Interviewer: The target is an sce7726 family protein from an unclassified Mesorhizobium, possibly just one domain of it: MDRSTKIAPLTRDADIRIPLIGWLRSQHPDDGSTGFVEEFKMPKPSARIDVAVVNGELAGFEIKSDRDSLSRLTSQVPAFSRFFDKVSLVTTAKHHASARMKIPLWWGIILYGEGTSFQIARTPKQNRSVDIRSLLFALSKGEISDLGRLAGCRISTSDKKSLMVEKAEAAICEQEIRDHARDLIRGRSRQPMVHRCRS

The starting minibinder is: HHHHHEEEEEEEEEEELEEILVELHERKDEFPSPVAFLEELERRIEAAGLDDARQRILGQIEGFDQLLRYARRVRRRRRRRRRR

Computed backbone of the complex, before any changes:
């Protein structure tokens, strides 16, 4: 038995998420250049990351509170690693050693502590393996069409999404796709919810 | 297929990772915490370019105690090979 048998209340996702977003905002200019997207969804396999931060790159943050198990990381690691330029796990002392064993070395680690504090235990590195096709599928049809317009290439929403993705891949270089996709995702955070339609 | 160059490279990388793990396990009492041990293991893996091998060999290990048990099995297996 642990010598400290009294256990403080276990942290929950909500205990970490709200202070995390505040802390992330404090790390970035308050001039509209940085977007914050909660519950960023990815298709196939379907996954959702807790917070995405976007400016010149797309950074993902996944929370593992005291109440969470790490078992879902087995599926989450490959899913998040497909989309984000950087990924960090936001967790607690309870999970720290186990998290280091289960996540890639290029993922960062941020520790949530008492007094709603955050400490960077490991800085994330640039993802070298972003899957451009998966990134395109994470956009709506309207966003893919806008990406085409930004790149000087017409991609019509009258096509099925899979064909729109094929056309974008064929006509637009990967760096342009990454840059425009990030800009479009950033735009989601500035629009009122009623104007953000998904197709 | 009779020749699998990728499998041979993976086996060599896995053997190098196992060697690192055994070396650190022999020094395990020098580390003040599991995190300190893991940080040194990570540094060695990164310096040797063994990130993929780490995922293949250690990706299924659920905790630090299990990692130490794995290291002991590897150490015993490698000692038997060296005695030959």
């Amino acid at each position: 038995m642990d010598r400290s048998t009294k256990i403080a209340p276990l942290t929950r996702d909500a205990d970490i998420r709200i202070p995390l977003i505040g802390w992330l905002r404090s790390q970035h200019p308050d001039d509209g250049s940085t977007g914050f997207v909660e519950e960023f969804k990815m298709p196939k396999p379907s996954a959702r990351i807790d917070v995405a931060v976007v400016n010149g790159e797309l950074a993902g943050f996944e929370i593992k509170s005291d109440r969470d198990s790490l078992s879902r990381l087995t599926s989450q690691v490959p899913a998040f690693s497909r989309f984000f330029d950087k990924v960090s796990l936001v967790t607690t002392a309870k999970h720290h050693a186990s998290a280091r064993m289960k996540i890639p070395l290029w993922w960062g680690i941020i520790l949530y502590g008492e007094g709603t504090s955050f400490q960077i235990a490991r800085t994330p590195k640039q993802n070298r393996s972003v899957d451009i096709r998966s990134l395109l599928f994470a956009l709506s049809k309207g966003e893919i069409s806008d990406l085409g317009r930004l790149a000087g290439c017409r991609i019509s929403t009258s096509d099925k999404k899979s064909l729109m993705v094929e056309k974008a891949e064929a006509a637009i270089c990967e760096q342009e796709i990454r840059d425009h996709a990030r800009d479009l995702i950033r735009g989601r955070s500035r629009q009122p919810m009623v104007h953000r339609c998904r197709s | 297929h009779h020749h699998h160059h990728e499998e041979e490279e993976e086996e060599e990388e896995e053997e190098e990772l196992e060697e690192i793990l055994v070396e650190l396990h022999e020094r395990k009492d020098e580390f003040p915490s599991p995190v300190a041990f893991l940080e040194e293991l990570e540094r060695r893996i990164e310096a040797a370019g063994l990130d993929d091998a780490r995922q293949r060999i250690l990706g299924q290990i659920e905790g630090f105690d299990q990692l130490l048990r794995y290291a002991r099995r590897v150490r015993r297996r490698r000692r038997r090979r060296r005695r030959r």

Designer: All structures and binding effects discussed here come from computation, not measurement.

Interviewer: The first step pairs p.Glu42Leu in the binder's helix 2 with p.Leu67Glu in helix 4. What happens?

Designer: The modelled interface deteriorates sharply, and no reliable binding pose emerges. Binder Glu42 forms salt bridges with target Arg100 and Arg122, which leucine cannot do. The other swap puts a charge where Leu67 rests against the target's nonpolar Met101. Either mismatch could be responsible.

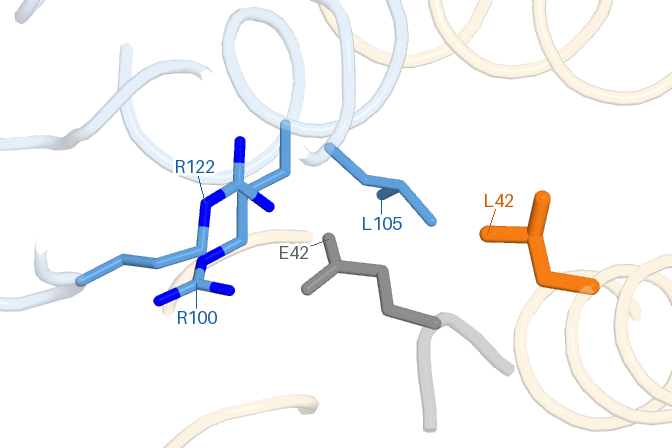
The p.Glu42Leu swap overlaid on the earlier pose, with the old side chain gray, the new one orange, and target Arg100, Leu105 and Arg122 blue. Throughout, dashed lines are the polar contacts of just the one model drawn; a bond that most other predictions lack is treated as absent in the text.

Interviewer: What about p.Gln55Arg, in helix 3?

Designer: Predicted affinity is lower. Neither side chain touches the target consistently, so contacts don't explain it. The starting sequence remains the working design.

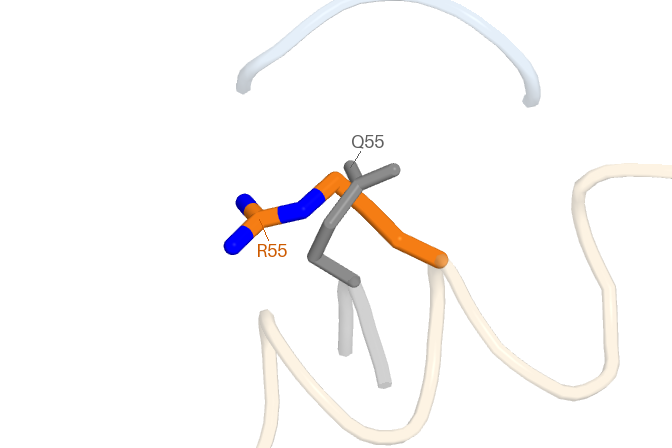
The p.Gln55Arg swap, with no target residue near enough to draw.

Interviewer: And p.Leu58Phe, on the same helix?

Designer: It outperforms the start in silico and becomes the working design. Neither residue makes a lasting target contact, and binder Glu62 even loses its salt bridge to target Lys102, so the gain has no evident source at the interface.

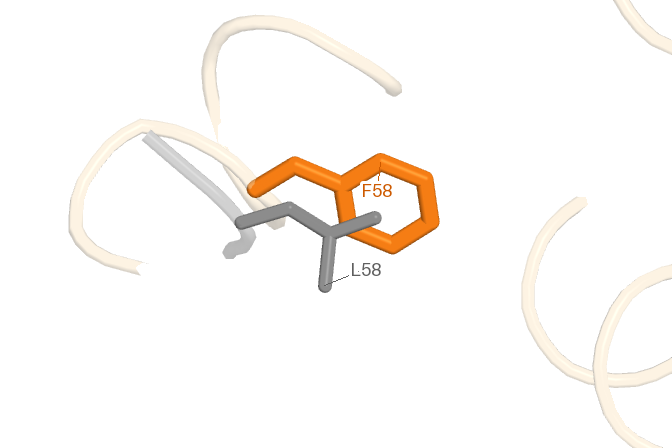
The p.Leu58Phe swap, with no target residue within drawing range.

Interviewer: How does p.Arg54His fare with p.Ile61Leu, in the loop after helix 3?

Designer: The modelled interface improves, and both swaps carry forward. His54 gives up arginine's hydrogen bonds to the backbone of target Arg100 and Ile103 but still lies against Leu105. Leu61, like isoleucine, meets target Met101. Meanwhile binder Gln55 settles against target Pro104, and the Glu62 salt bridge returns. The pair may seat this region better, though I can't divide the credit.

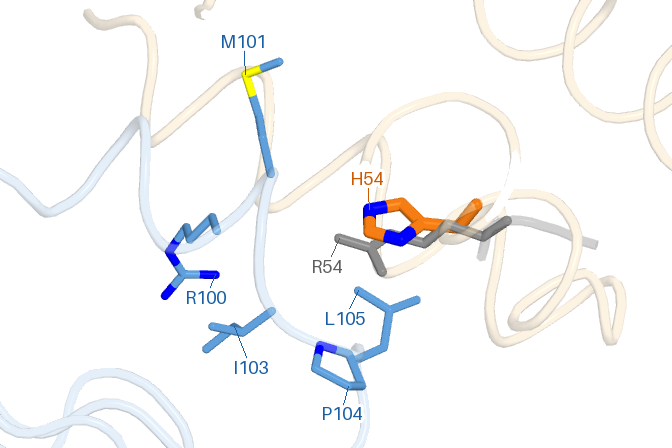
The p.Arg54His swap beside target Arg100, Ile103, Pro104 and Leu105.

Interviewer: Suppose we take p.His54Trp with p.Gln55Asp?

Designer: The predicted effect is negative, so both are dropped. Trp54 still contacts target Leu105, and Asp55 still contacts Pro104. A bulkier ring or a charge beside this nonpolar patch may fit less well, but the unchanged partners leave that unsettled.

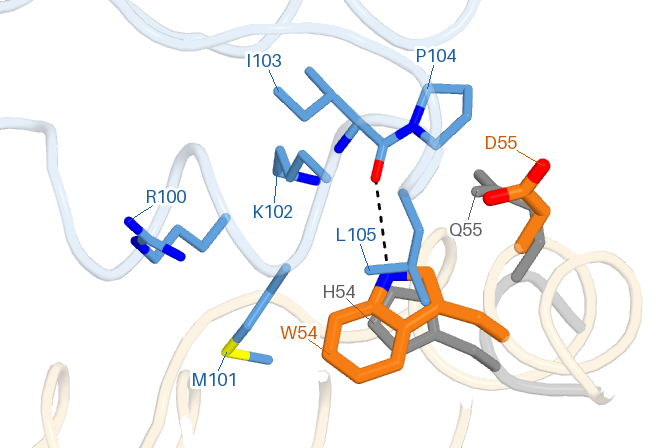
The p.His54Trp and p.Gln55Asp swaps near target Pro104 and Leu105.

Interviewer: What does p.Phe64Lys do in helix 4?

Designer: Predicted affinity is far lower. Both residues only graze target Met101, which explains little. Replacing an aromatic ring with a charged chain might disturb the binder's own packing.

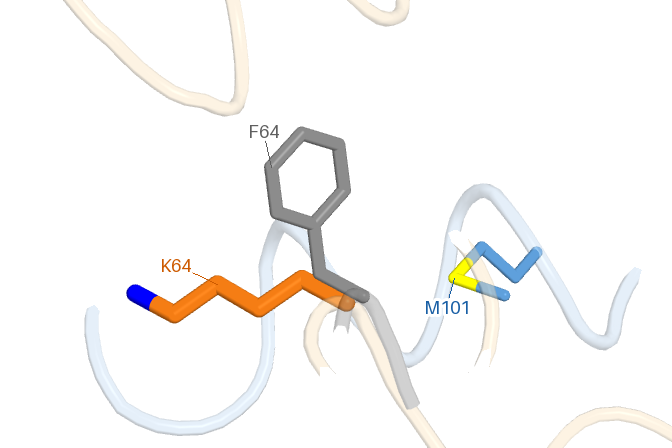
The p.Phe64Lys swap near target Met101.

Interviewer: And p.Leu61Ala together with p.Phe64Leu?

Designer: That underperforms badly in silico. The binder shifts, with Ala61 meeting target Pro78 instead of Met101. Leu64 takes up Met101, including a backbone hydrogen bond, and binder Gln55 trades Pro104 for Trp106 and Gln126. But binder Leu38 loses target Ala97, and Glu39 stops packing against Arg100. Shrinking both hydrophobic side chains may remove support for the earlier pose.

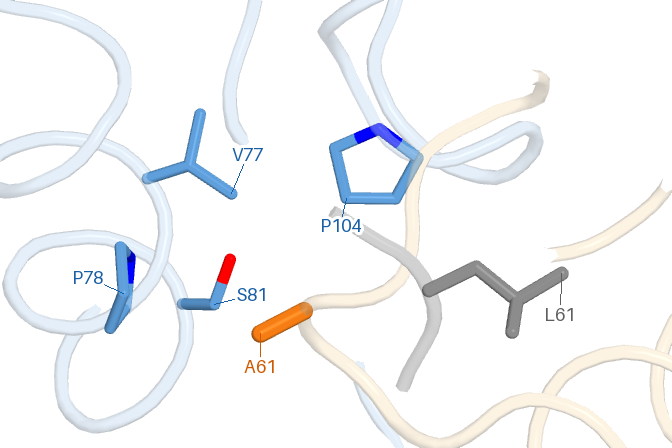
The p.Leu61Ala swap, with the old binder overlaid on the new pose, near target Val77, Pro78, Ser81 and Pro104.

Interviewer: In helix 2, what comes of p.Val35Asn with p.Glu39Gln?

Designer: The modelled interface deteriorates. Val35 sits against target His96 and Ala97, whereas asparagine hydrogen-bonds to His96 and leaves Ala97. Neutral Gln39 cannot keep glutamate's salt bridge to target Arg100. Binder Gly63 gains a backbone hydrogen bond to target Ser98, but Leu61 loses Met101. The new polar bonds apparently don't repay the lost packing and charge pairing.

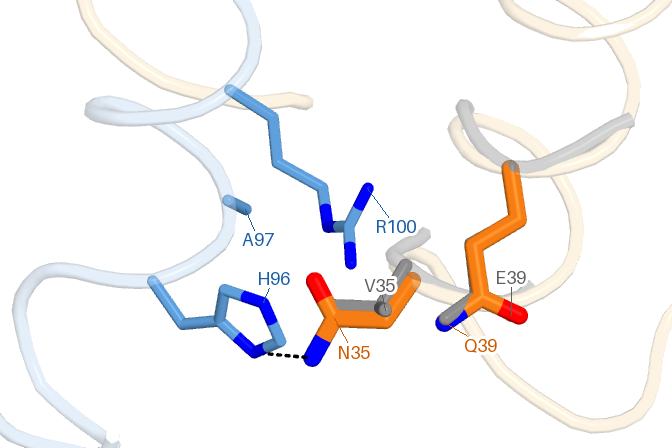
The p.Val35Asn and p.Glu39Gln swaps beside target His96, Ala97 and Arg100.

Interviewer: How about p.Leu38Glu alone?

Designer: The predicted effect is strongly negative, with no dependable pose. Binder Leu38 nestles against target Ala97, Arg100 and Met101. An acid might seem a good partner for arginine, but this spot appears to need hydrophobic packing, and burying a carboxylate is costly.

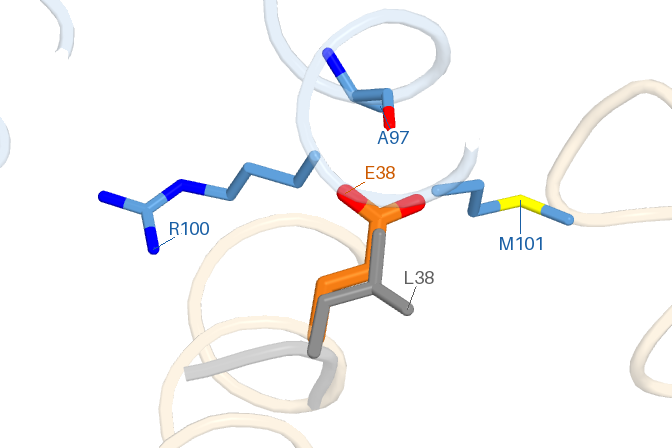
The p.Leu38Glu swap overlaid on the earlier pose, with target Ala97, Arg100 and Met101.

Interviewer: Take p.Ile45Met in helix 2 and p.Gly63Ile in the loop.

Designer: Predicted affinity is much lower. Ile45 rests on target Leu105, which the more flexible methionine only brushes. Ile63 loses glycine's faint touch on target Met101, and binder Leu61 comes off that residue too. The loop may need glycine's backbone freedom, though either swap could do the damage.

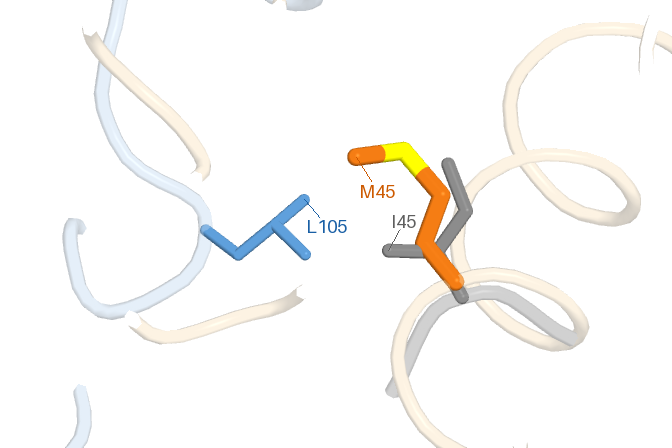
The p.Ile45Met swap beside target Leu105.

Interviewer: What does p.Glu42Tyr give?

Designer: It underperforms the working design by a wide margin in silico. Tyrosine keeps contact with target Leu105, lies against Arg100 and hydrogen-bonds to its backbone. However, the salt bridges to Arg100 and Arg122 are gone. Since this swap stands alone, it suggests that negative charge matters here, which also fits the earlier leucine result.

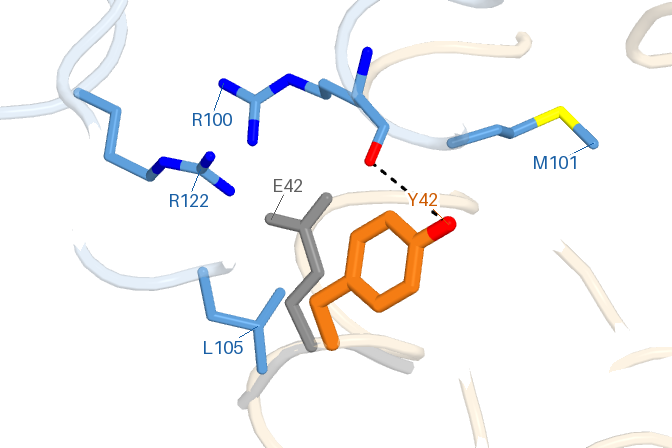
The p.Glu42Tyr swap among target Arg100, Met101, Leu105 and Arg122.

Interviewer: And p.Leu38Met with p.Leu61Val?

Designer: The modelled interface deteriorates severely. Met38 keeps target Arg100 and Met101 but misses Ala97, while the shorter Val61 only skims Met101 and Lys102. Both swaps stay hydrophobic, so shape and reach probably count as well.

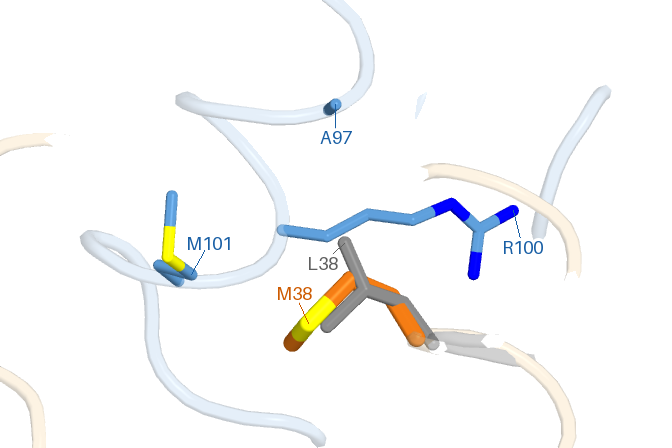
The p.Leu38Met swap beside target Ala97, Arg100 and Met101.

Interviewer: What if p.Glu39Lys accompanies p.Leu61Ala?

Designer: The predicted effect is negative. Lys39 still lies against target Arg100, but like charges replace the salt bridge. Ala61 keeps Met101 this time and adds a backbone hydrogen bond to target Lys102, while binder Glu62 loses its pairing with that lysine. The lost charge pairs are a plausible cause.

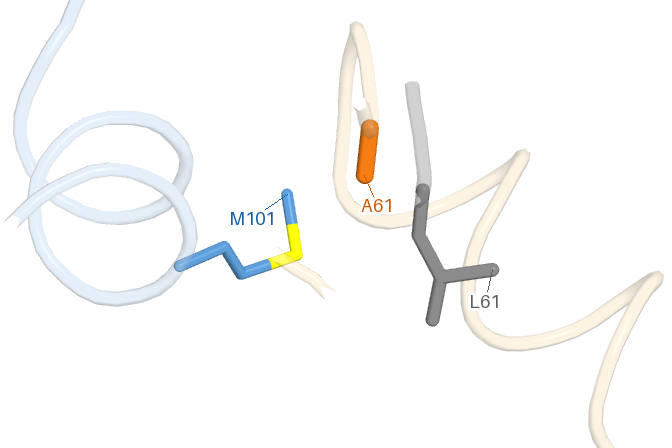
The p.Leu61Ala swap beside target Met101.

Interviewer: In helix 3, how do p.Phe58Leu and p.Gly59Ala do?

Designer: Predicted affinity is higher, and both enter the working design. Phe58 and Gly59 had only glancing contact with target Met101. The restored Leu58 now packs against it, and Ala59 makes backbone hydrogen bonds with Met101 and Lys102 while resting on the lysine. Alanine favors a helix more than glycine does and may steady this segment. Leucine alone did less well than phenylalanine earlier, so its value seems to depend on its neighbors.

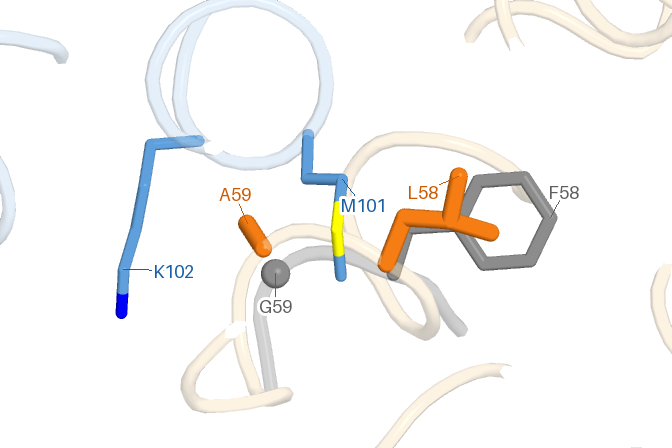
The p.Phe58Leu and p.Gly59Ala swaps beside target Met101 and Lys102.

Interviewer: What follows from p.Val35Phe with p.Glu62Trp?

Designer: A large negative predicted effect, and no credible pose. Phenylalanine may crowd target His96 and Ala97 where valine fits, and tryptophan cannot replace the Glu62 salt bridge to target Lys102.

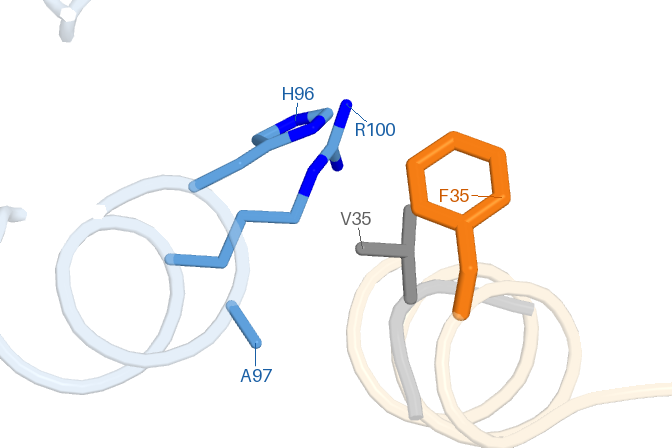
The p.Val35Phe swap overlaid on the earlier pose, with target His96, Ala97 and Arg100.

Interviewer: And p.Ala59Trp with p.Leu61Asp?

Designer: The pair heavily underperforms in silico, and the binder moves. Trp59 meets target Pro78, abandoning alanine's bonds to Met101 and Lys102, while Asp61 finds no stable partner. Binder Leu58 slides from Met101 to Ile103 and Pro104, Gln55 switches from Lys102 to Trp106, and Glu62 loses its salt bridge. Tryptophan is probably too big for that close backbone approach, and aspartate is a poor match for methionine.

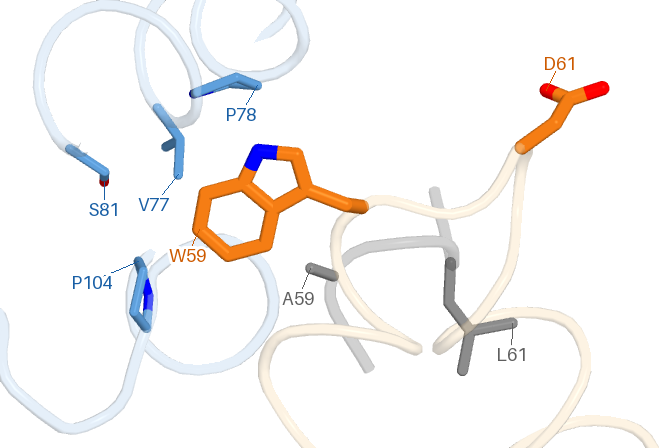
The p.Ala59Trp and p.Leu61Asp swaps, with the old binder overlaid on the new pose, near target Val77, Pro78, Ser81 and Pro104.

Interviewer: What about p.Val35Ser combined with p.Leu38Glu?

Designer: Predicted affinity is far lower, and no pose can be trusted. Both swaps put polar groups where hydrophobic ones cover target Ala97 and its neighbors. Glu38 did as much alone, so this says little about serine.

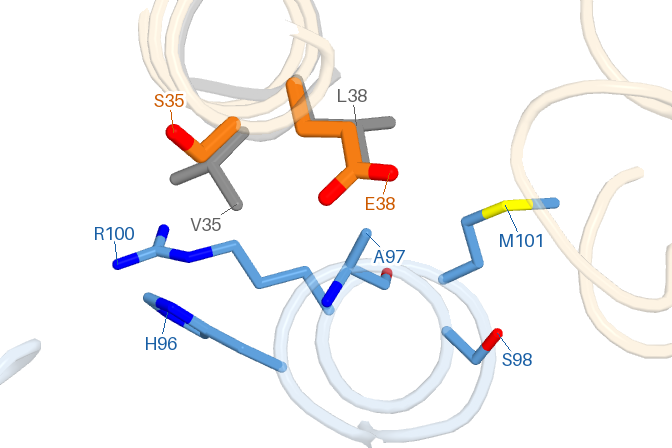
The p.Val35Ser and p.Leu38Glu swaps overlaid on the earlier pose, with target His96, Ala97, Arg100 and Met101.

Interviewer: And p.Leu61Phe?

Designer: The modelled interface is essentially unchanged, so leucine stays. Phenylalanine preserves both the packing on target Met101 and the backbone hydrogen bond to Lys102, suggesting room for a larger hydrophobic group.

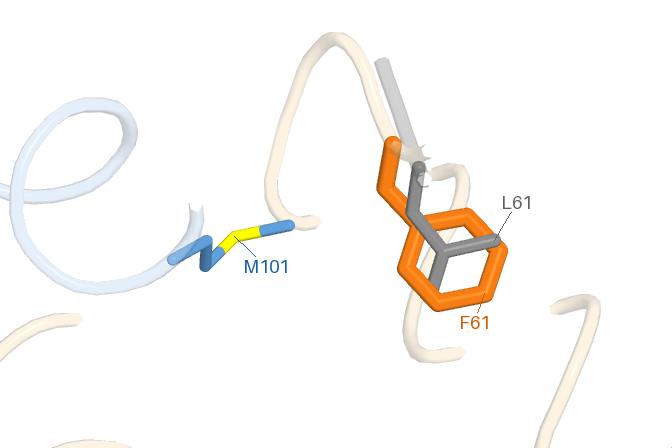
The p.Leu61Phe swap beside target Met101.

Interviewer: Which design comes out best overall?

Designer: The one carrying p.Arg54His, p.Gly59Ala and p.Ile61Leu. It far outperforms the start in silico, with a confidently predicted interface: HHHHHEEEEEEEEEEELEEILVELHERKDEFPSPVAFLEELERRIEAAGLDDAHQRILAQLEGFDQLLRYARRVRRRRRRRRRR

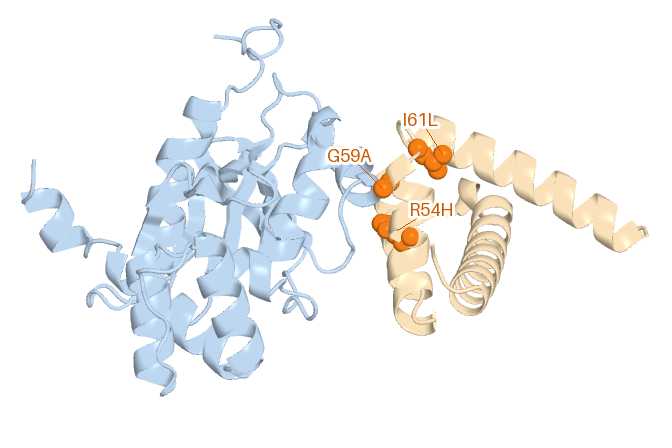
The final complex, with the target pale blue, the binder pale orange and side chains that differ from the start as orange spheres.

Interviewer: What does this target want from a binder?

Designer: The predictions favor well-fitted hydrophobic packing flanked by acids. Binder Val35 and Leu38 cover target Ala97, while Leu38, Leu58, Leu61 and Leu67 gather around Met101, with phenylalanine also acceptable at 61. Ile45 and His54 meet target Leu105, and Gln55 meets Pro104. In the final model, His54 also hydrogen-bonds to the backbone of target Arg100, and small Ala59 sits close against Met101 and Lys102.

The acids answer the target's positive charges: Glu39 and Glu42 pair with Arg100, Glu42 also with Arg122, Glu46 with Lys125, and Glu62 with Lys102. The clearest things to avoid are an acid at binder position 38, losing the acid at 42, and lysine in place of Phe64. On the less certain evidence of paired swaps, the predictions also disfavor bulky rings at 35 or 59, small or charged residues at 61, and removing the negative charge at 39.